# Designing a minibinder against a bacterial SUI1 domain-containing protein

Target sequence: MSKNKKNRDGVVFSTNPDFEYDYQQDETIATLPPQQQDLRVQLDKKARGGKKVTLITGFVGQDEDLQTLGKTLKNKCGVGGSAKDNEIMIQGDFRDKVMQVLLDLGYKAKKAGG

Starting binder sequence: SLYDFGGLTLQEAYRLMRRLFKEAEKEKGRPFDRKDIEEFIDEVMKRVPEEDKDWAERAARGLRYKLFAQ

Structure prediction before any mutation:
């Protein structure tokens, strides 16, 4: 069996029942209210032929809620993007517009990287 | 390292934070009050490598929300 800190290490038979019980007691992280979030908005430094991406990081919560926020940002900016793994990507340099929308929605957010 | 948040999803980091909290509470032998919870979080943050502190802080916010919302 390949040991890994990620979720690949399934149930291991053990004389210690805490491992089995701990798995059942794991709780799903709750989506924090907007004003308890601490988001960062930055330009992706990984430029490829001049393509720019605005990254939003720092979200704490469920993927469904992240996707909802991502959809709002995409609609407000009028461009494509993605939302996964507690990060949102917006095509283009929309840092100022994204900041405006996040603050209007009640999020705490800061631009990173200047 | 016991405080290795690197490579974890946020959900996995939250589970790690919850496990660390439960072990600390068992060792103290009594339920944590608000001061104990903040001291626990501070101790965890001191031991987390700098490159993982952002991830660990997000997990700690999840823990605070869970515990203080009661």
């Amino acid at each position: 069996m390949s040991k890994n800190k990620k979720n690949r290490d399934g149930v291991v038979f053990s004389t210690n029942p805490d491992f089995e019980y701990d798995y059942q007691q794991d709780e799903t992280i709750a989506t924090l209210p907007p004003q308890q979030q601490d988001l960062r908005v930055q330009l992706d430094k990984k430029a490829r032929g001049g393509k720019k991406v605005t990254l939003i990081t720092g979200f704490v919560g469920q993927d469904e809620d992240l996707q909802t926020l991502g959809k709002t940002l995409k609609n407000k900016c009028g461009v494509g993007g993605s939302a996964k793994d507690n990060e949102i990507m917006i095509q283009g340099d929309f840092r100022d517009k994204v900041m405006q929308v996040l603050l209007d929605l009640g999020y705490k957010a800061k631009k990173a990287g200047g | 390292s016991l405080y290795d948040f690197g490579g974890l999803t946020l959900q996995e980091a939250y589970r790690l934070m919850r496990r660390l909290f439960k072990e600390a509470e068992k060792e103290k032998g009594r339920p944590f009050d608000r001061k104990d919870i903040e001291e626990f979080i501070d101790e965890v943050m001191k031991r987390v490598p700098e490159e993982d502190k952002d991830w660990a802080e997000r997990a700690a916010r999840g823990l605070r929300y869970k515990l203080f919302a009661q």

Every structure and outcome described here is a computed prediction, and none comes from a laboratory measurement.

## Trial 1: Tyr65Val

With Tyr65Val in place, predicted binding falls. In the starting design, Tyr65 on the binder's helix 3 rests against target Ala30, Leu32 and Pro33. With valine there, the binder cannot be placed reliably. A short, branched side chain probably cannot cover this nonpolar patch as a broad ring does. The starting design remains the running best.

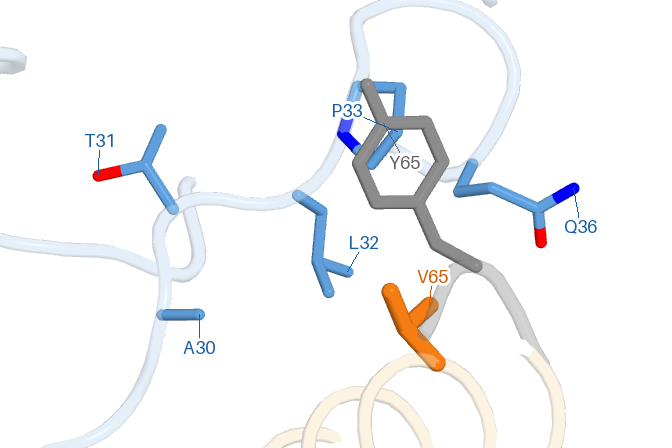
Tyr65Val beside target Ala30, Leu32 and Pro33, with the old side chain in gray, the new one in orange and target residues in blue. Dashes in these pictures mark polar contacts in a single prediction; the text counts only contacts that most of the models share.

## Trial 2: Arg15Leu/Lys22Arg/Ala69Asn

Arg15Leu/Lys22Arg/Ala69Asn is predicted to be affinity-enhancing. On helix 1, Arg15 only grazes target Asp26 and Glu27, whereas Leu15 packs against Glu27. Binder Lys22 has no steady partner, but Arg22 forms a salt bridge with that same glutamate. Position 69, in a binder loop, makes no lasting contact in either form. Either new contact could help, although the changes arrive together and cannot be credited separately. All three are carried forward as the running best.

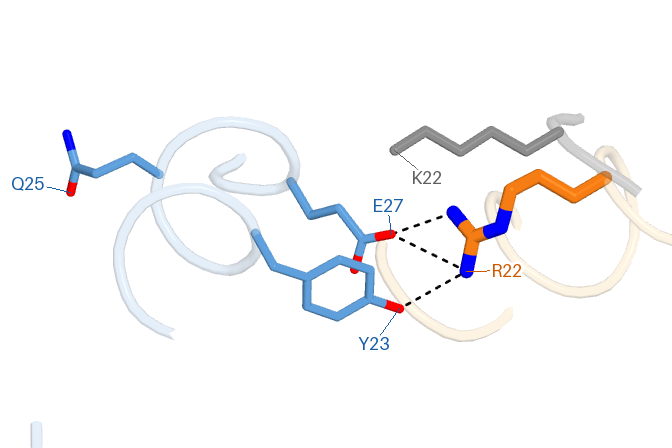
Lys22Arg with target Tyr23, Gln25 and Glu27.

## Trial 3: Tyr14Ser

According to the structural model, Tyr14Ser greatly decreases binding to the target. Tyr14, on helix 1, lies along target loop residues Glu27, Thr28 and Ile29, and the serine variant has no dependable pose. Serine keeps a hydroxyl but loses the ring, which suggests that this loop needs a large surface to rest against. Tyr14 stays.

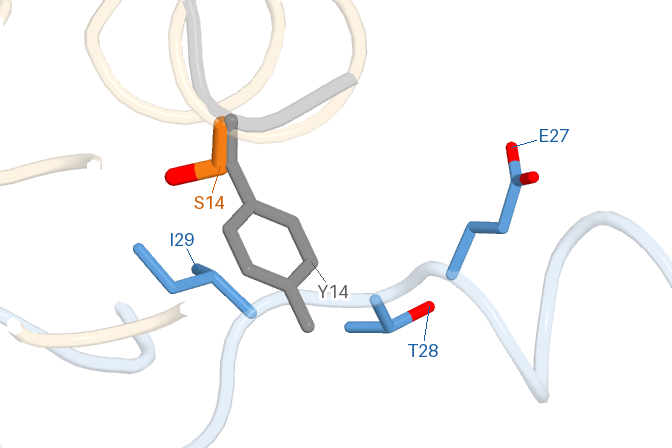
Tyr14Ser laid onto the earlier design's pose, beside target Glu27, Thr28 and Ile29.

## Trial 4: Tyr14Asp

With Tyr14Asp in place, modelled binding falls steeply. The ring that covers target Glu27, Thr28 and Ile29 is again missing, and the binder's placement becomes uncertain. Aspartate may also be repelled by Glu27, but neutral serine fares badly too, so lost packing may be explanation enough. The change is dropped.

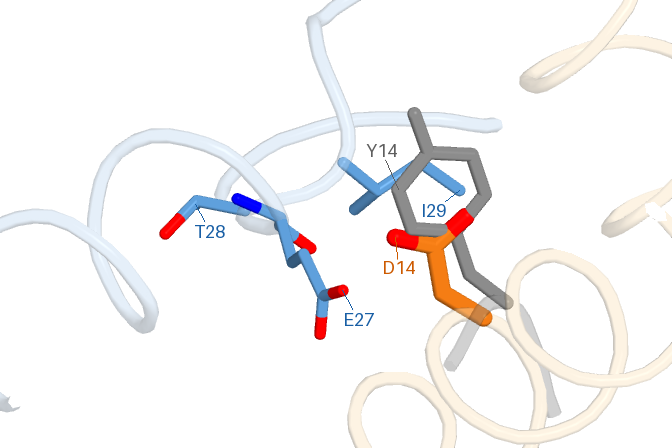
Tyr14Asp superimposed on the earlier pose, with target Glu27, Thr28 and Ile29.

## Trial 5: Leu10Lys

The prediction marks Leu10Lys as strongly affinity-reducing. Leu10, on helix 1, nestles against target Ile29, Val60 and Asn86, while the lysine variant yields no trustworthy complex. Moving a charged group out of water and against isoleucine and valine is generally costly, which plausibly accounts for the loss. The running best keeps leucine.

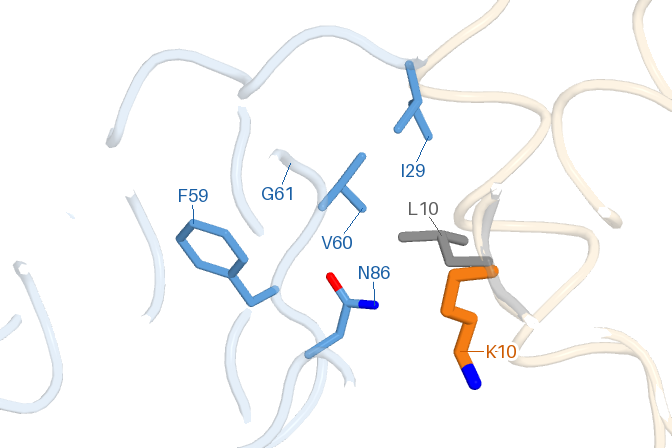
Leu10Lys laid onto the earlier pose, near target Ile29, Val60 and Asn86.

## Trial 6: Tyr14Phe

In the structural model, Tyr14Phe decreases binding. Phenylalanine preserves the packing against target Thr28 and Ile29 but loses that against Glu27. Elsewhere, binder Arg22 gives up its salt bridge to Glu27, and binder Lys66 gains a hydrogen bond to the Thr28 backbone. The loss is milder than with serine or aspartate, so the ring seems to do much of the work, with a further contribution from its hydroxyl. Tyrosine is retained.

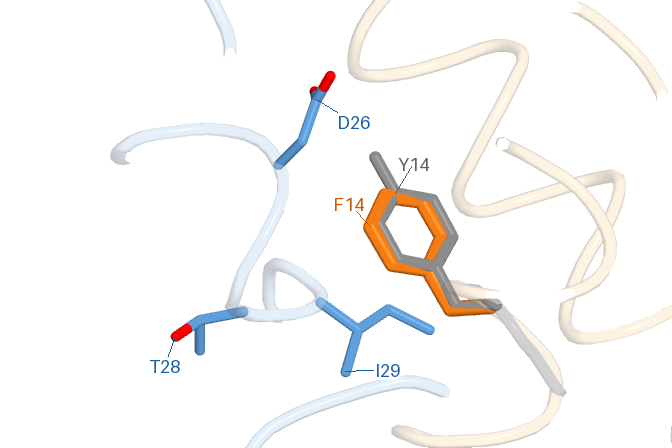
Tyr14Phe with target Asp26, Thr28 and Ile29, the old binder laid onto the new pose.

## Trial 7: Leu10Tyr

With Leu10Tyr in place, expected binding drops sharply. Leucine's fit against target Ile29, Val60 and Asn86 gives way to an uncertain pose. Tyrosine is bulkier and more rigid, and like lysine it has a polar tip. Together, these variants suggest a site suited to a nonpolar side chain of moderate size. The running best is unchanged.

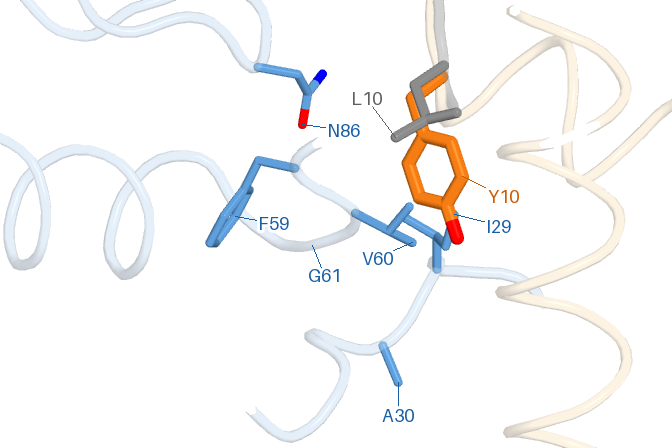
Leu10Tyr overlaid on the earlier pose, among target Ile29, Val60 and Asn86.

## Trial 8: Gln11Tyr/Arg22Gly/Arg58Lys

Gln11Tyr/Arg22Gly/Arg58Lys is computed to be strongly affinity-reducing. In the running best, Gln11 on helix 1 hydrogen-bonds to the backbone of target Glu27 and Ile29 and leans on Thr28. Binder Arg22 pairs with Glu27, and Arg58 on helix 3 lies against target Gly58 and Val60.

The variant cannot be positioned with confidence. Tyrosine is unlikely to reproduce the amide's hydrogen bonds, glycine may loosen helix 1, and lysine alters the shape at position 58, but their separate effects are unknown. None is kept.

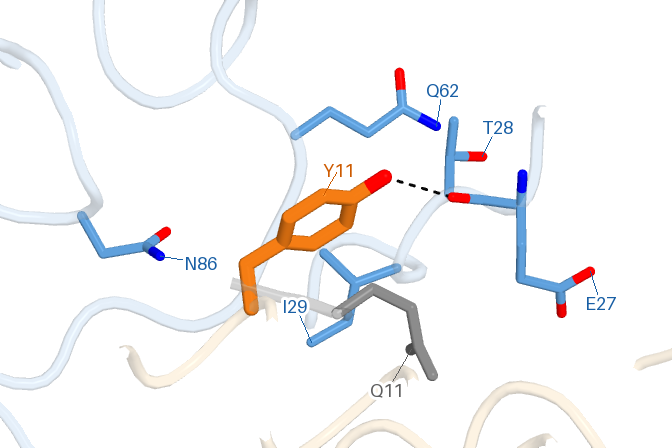
Gln11Tyr beside target Glu27, Thr28 and Ile29.

## Trial 9: Trp55Lys

According to the model, Trp55Lys greatly increases binding to the target. Neither residue at this helix 3 position touches the target steadily, so contacts do not explain the gain. One possibility is that a water-friendly lysine suits the binder's own surface better than a bulky aromatic group. This variant becomes the running best.

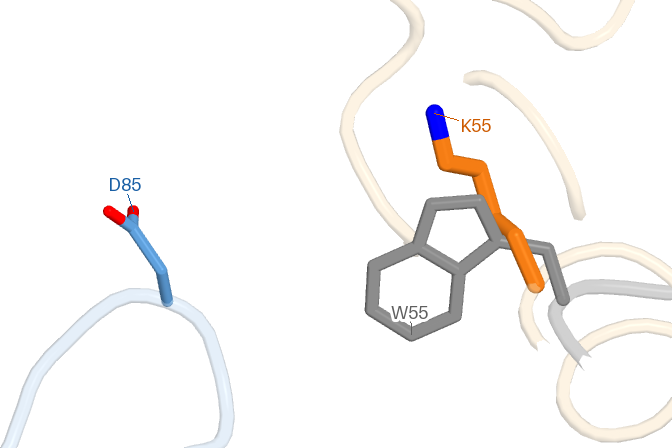
Trp55Lys with target Asp85.

## Trial 10: Gly62Ile

With Gly62Ile in place, predicted binding falls a long way. Gly62, on helix 3, just brushes target Ile29, Leu32 and Val60, and the isoleucine variant has no reliable placement. Those nonpolar neighbours would suit isoleucine chemically, but the helix probably passes too close to leave room for it. Glycine stays.

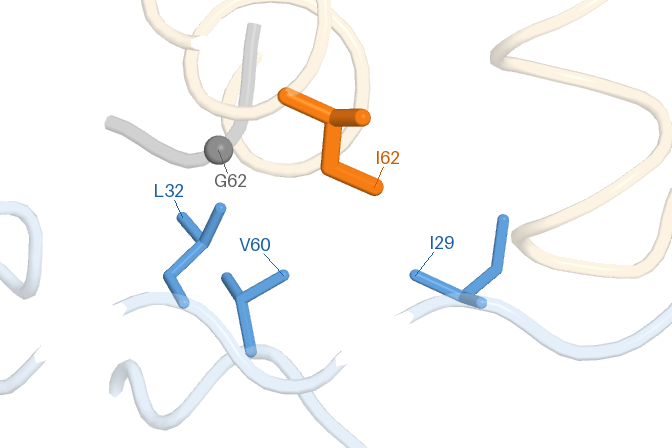
Gly62Ile with target Ile29, Leu32 and Val60.

## Trial 11: Leu10Ala/Arg58Glu

The computed annotation for Leu10Ala/Arg58Glu is affinity-reducing. Where binder Leu10 packs against target Ile29, Val60 and Asn86, alanine only skims Ile29, Gly61, Asp85 and Asn86. At binder position 58, glutamate loses arginine's contact with target Gly58, keeps Val60, and adds packing and a hydrogen bond to Asn86. Thinner packing at position 10 is a plausible cause, though neither change is tested alone. Both are set aside.

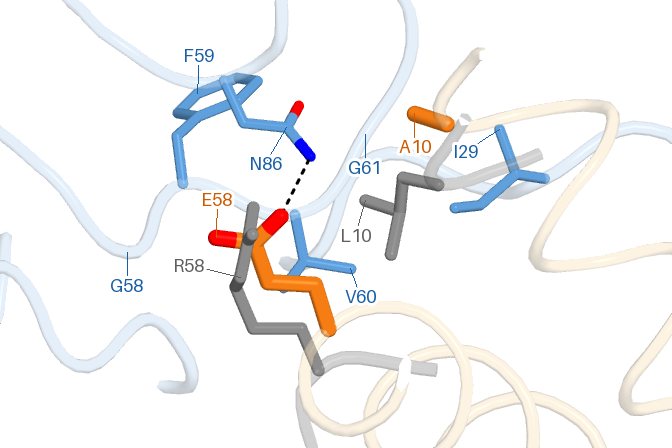
Leu10Ala/Arg58Glu near target Ile29, Gly58, Val60 and Asn86.

## Trial 12: Arg18Met/Arg61Tyr

The model indicates that Arg18Met/Arg61Tyr greatly decreases binding. Arg18 on helix 1 hydrogen-bonds to the backbone of target Asp26, whereas methionine merely rests against that residue. On helix 3, Arg61 lies against target Asp38, while Tyr61 meets target Leu32 and hydrogen-bonds to the Gln36 backbone. The pose shifts, and binder Leu15 reaches target Tyr23. The lost hydrogen bond or the new ring could be responsible, and the running best stands.

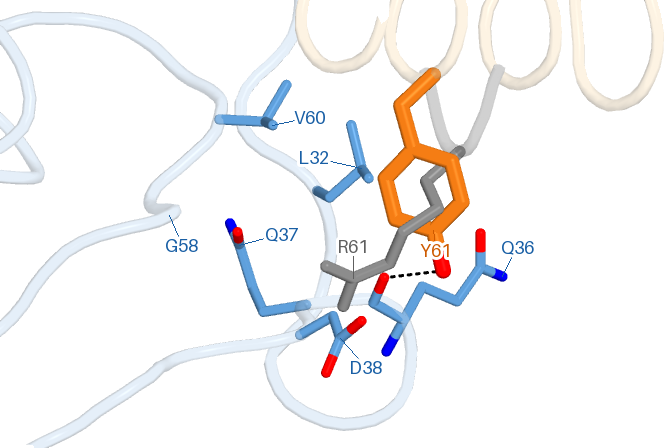
Arg61Tyr with target Leu32, Gln36 and Asp38.

## Trial 13: Arg22Ser

With Arg22Ser in place, predicted binding stays about level. The salt bridge to target Glu27 disappears and serine finds no steady partner, while binder Arg18 gains a salt bridge with target Asp26. Either the original bridge contributes little or the new one makes up for it. The running best retains Arg22.

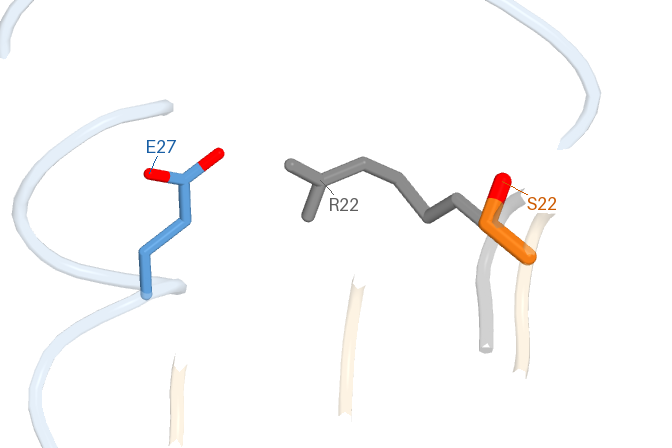
Arg22Ser with target Glu27.

## Trial 14: Leu10His/Tyr65Ser

Leu10His/Tyr65Ser is expected to be strongly affinity-reducing. It replaces both the leucine against target Ile29, Val60 and Asn86 and the ring against target Ala30, Leu32, Pro33 and Gln36. No convincing pose emerges. Polar replacements probably suit neither patch, in keeping with the losses when each position is changed alone. Neither change is adopted.

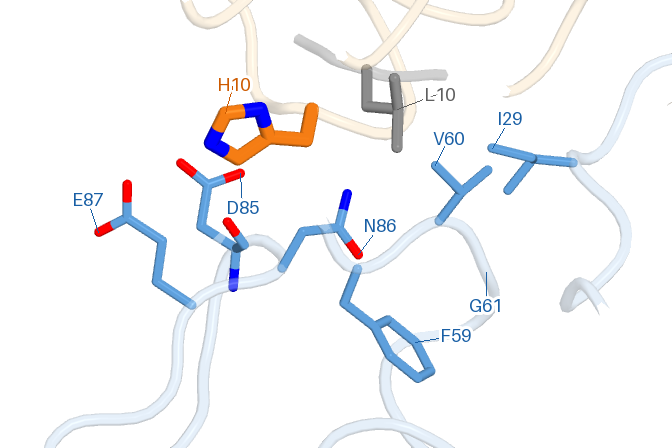
Leu10His among target Ile29, Val60 and Asn86.

## Trial 15: Ile37Val

According to the structural model, Ile37Val increases binding. Position 37 sits on helix 2 and has no steady target contact before or after, although binder Asn69 gains a backbone hydrogen bond to target Gln36. The effect is presumably indirect, perhaps because the smaller side chain lets the helices settle differently. Val37 joins the running best.

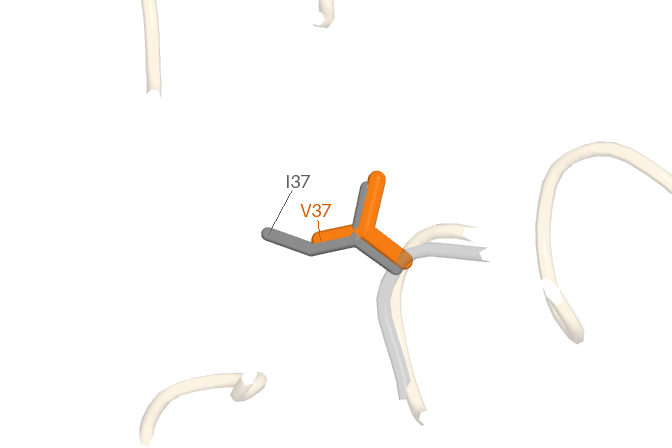
Ile37Val, with no target residue close enough to be drawn.

## Trial 16: Ala59Val

With Ala59Val in place, computed binding falls. Neither side chain at this helix 3 position engages the target steadily, yet other contacts rearrange. Binder Tyr65 loses its packing against target Gln36, binder Asn69 trades its backbone hydrogen bond to Gln36 for one from its side chain, and binder Lys66 bonds to the backbone of target Thr28. Valine is larger than alanine and less suited to a helix, so it may disturb how helix 3 sits. Alanine is kept.

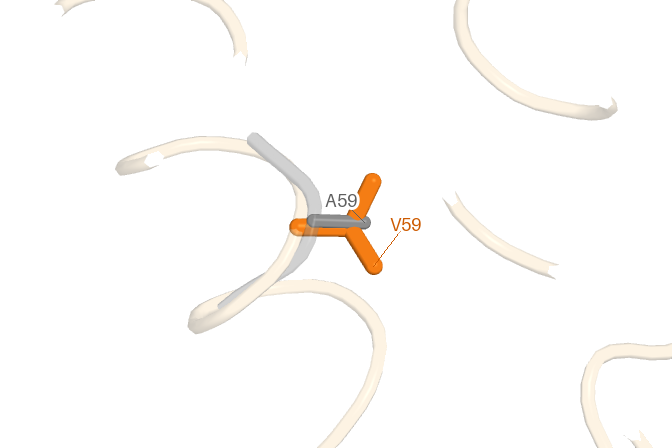
Ala59Val, with the old binder laid onto the new pose and no target residue near enough to show.

## Trial 17: Gln11Arg/Leu15Arg/Ala59Val

The prediction for Gln11Arg/Leu15Arg/Ala59Val is reduced affinity. Binder Arg11 keeps none of glutamine's contacts with target Glu27, Thr28 and Ile29. Binder Arg15 only grazes Glu27, where leucine packs, and Val59 again has no steady partner.

Elsewhere, binder Arg18 exchanges its hydrogen bond to the backbone of target Asp26 for a salt bridge, and binder Asn69 releases target Gln36. Binder Arg22 meets target Tyr23, and binder Arg58 bonds to the backbone of target Asp38. Since Ala59Val is unfavorable alone, the cost of the other changes is unclear. The running best stands.

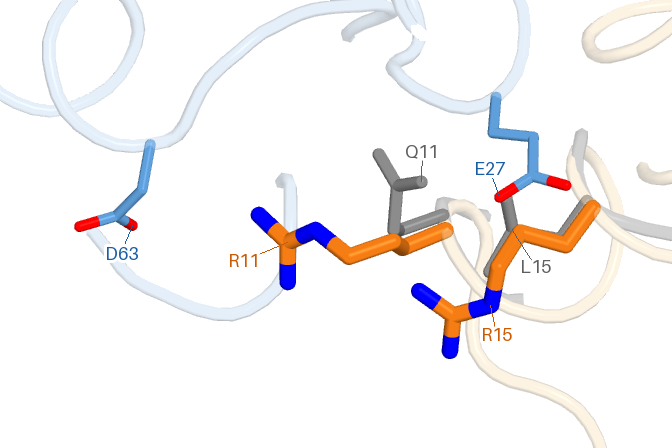
Gln11Arg/Leu15Arg with target Glu27 and Asp63, the old binder laid onto the new pose.

## Trial 18: Arg58Met/Arg61Leu

In the model, Arg58Met/Arg61Leu increases binding to the target. Binder Met58 preserves arginine's packing against target Gly58 and Val60 and extends it to Asn86. Binder Arg61 by now makes only glancing contacts, including target Asp38 and Val60, whereas Leu61 settles against Val60. Binder Asn69 loses its backbone hydrogen bond to target Gln36. Nonpolar side chains probably suit the surface around Val60 better than charged ones, though the gain belongs to the pair. Both are carried forward.

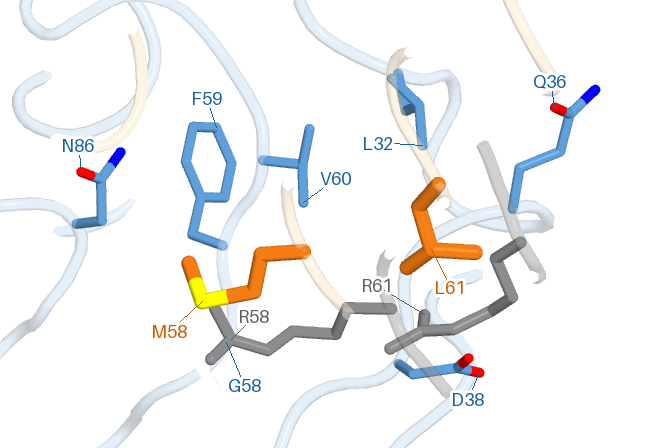
Arg58Met/Arg61Leu with target Asp38, Gly58, Val60 and Asn86.

## Arg15Leu/Lys22Arg/Ile37Val/Trp55Lys/Arg58Met/Arg61Leu/Ala69Asn

These changes together give the best design overall. Its interface is modelled with confidence, and it is predicted to bind far better than the starting design.

Final binder sequence: SLYDFGGLTLQEAYLLMRRLFREAEKEKGRPFDRKDVEEFIDEVMKRVPEEDKDKAEMAALGLRYKLFNQ

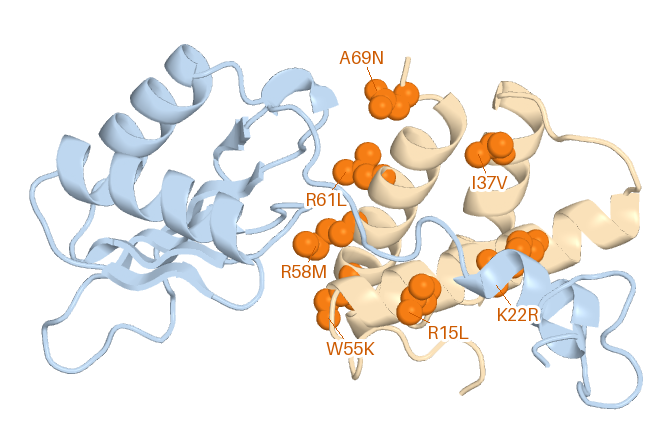
The whole final complex, with the target in pale blue, the binder in pale orange and side chains that differ from the start as orange spheres.

## What this target wants from a binder

The predictions favor a binder whose helices 1 and 3 cover the target's nonpolar loop residues and hydrogen-bond to the neighbouring backbone. On helix 1, they favor a medium-sized aliphatic residue, Leu10, against target Ile29 and Val60, and an aromatic ring with a hydroxyl, Tyr14, along target Glu27 and Ile29. Binder Gln11 and Arg18 supply hydrogen bonds to the target backbone, and Leu15 adds packing, though none of these three is tested alone.

On helix 3, the preferred arrangement is a broad ring, Tyr65, over target Ala30, Leu32 and Pro33, with the nonpolar pair Met58 and Leu61 against target Val60. Small residues are favored at binder positions 59 and 62. Binder Lys55 and Val37 also improve predicted binding without steady target contact, while position 22 tolerates serine.

The predictions argue against charged or bulky polar residues at binder position 10, removing the ring at 14 or 65, and placing branched side chains at 59 or 62.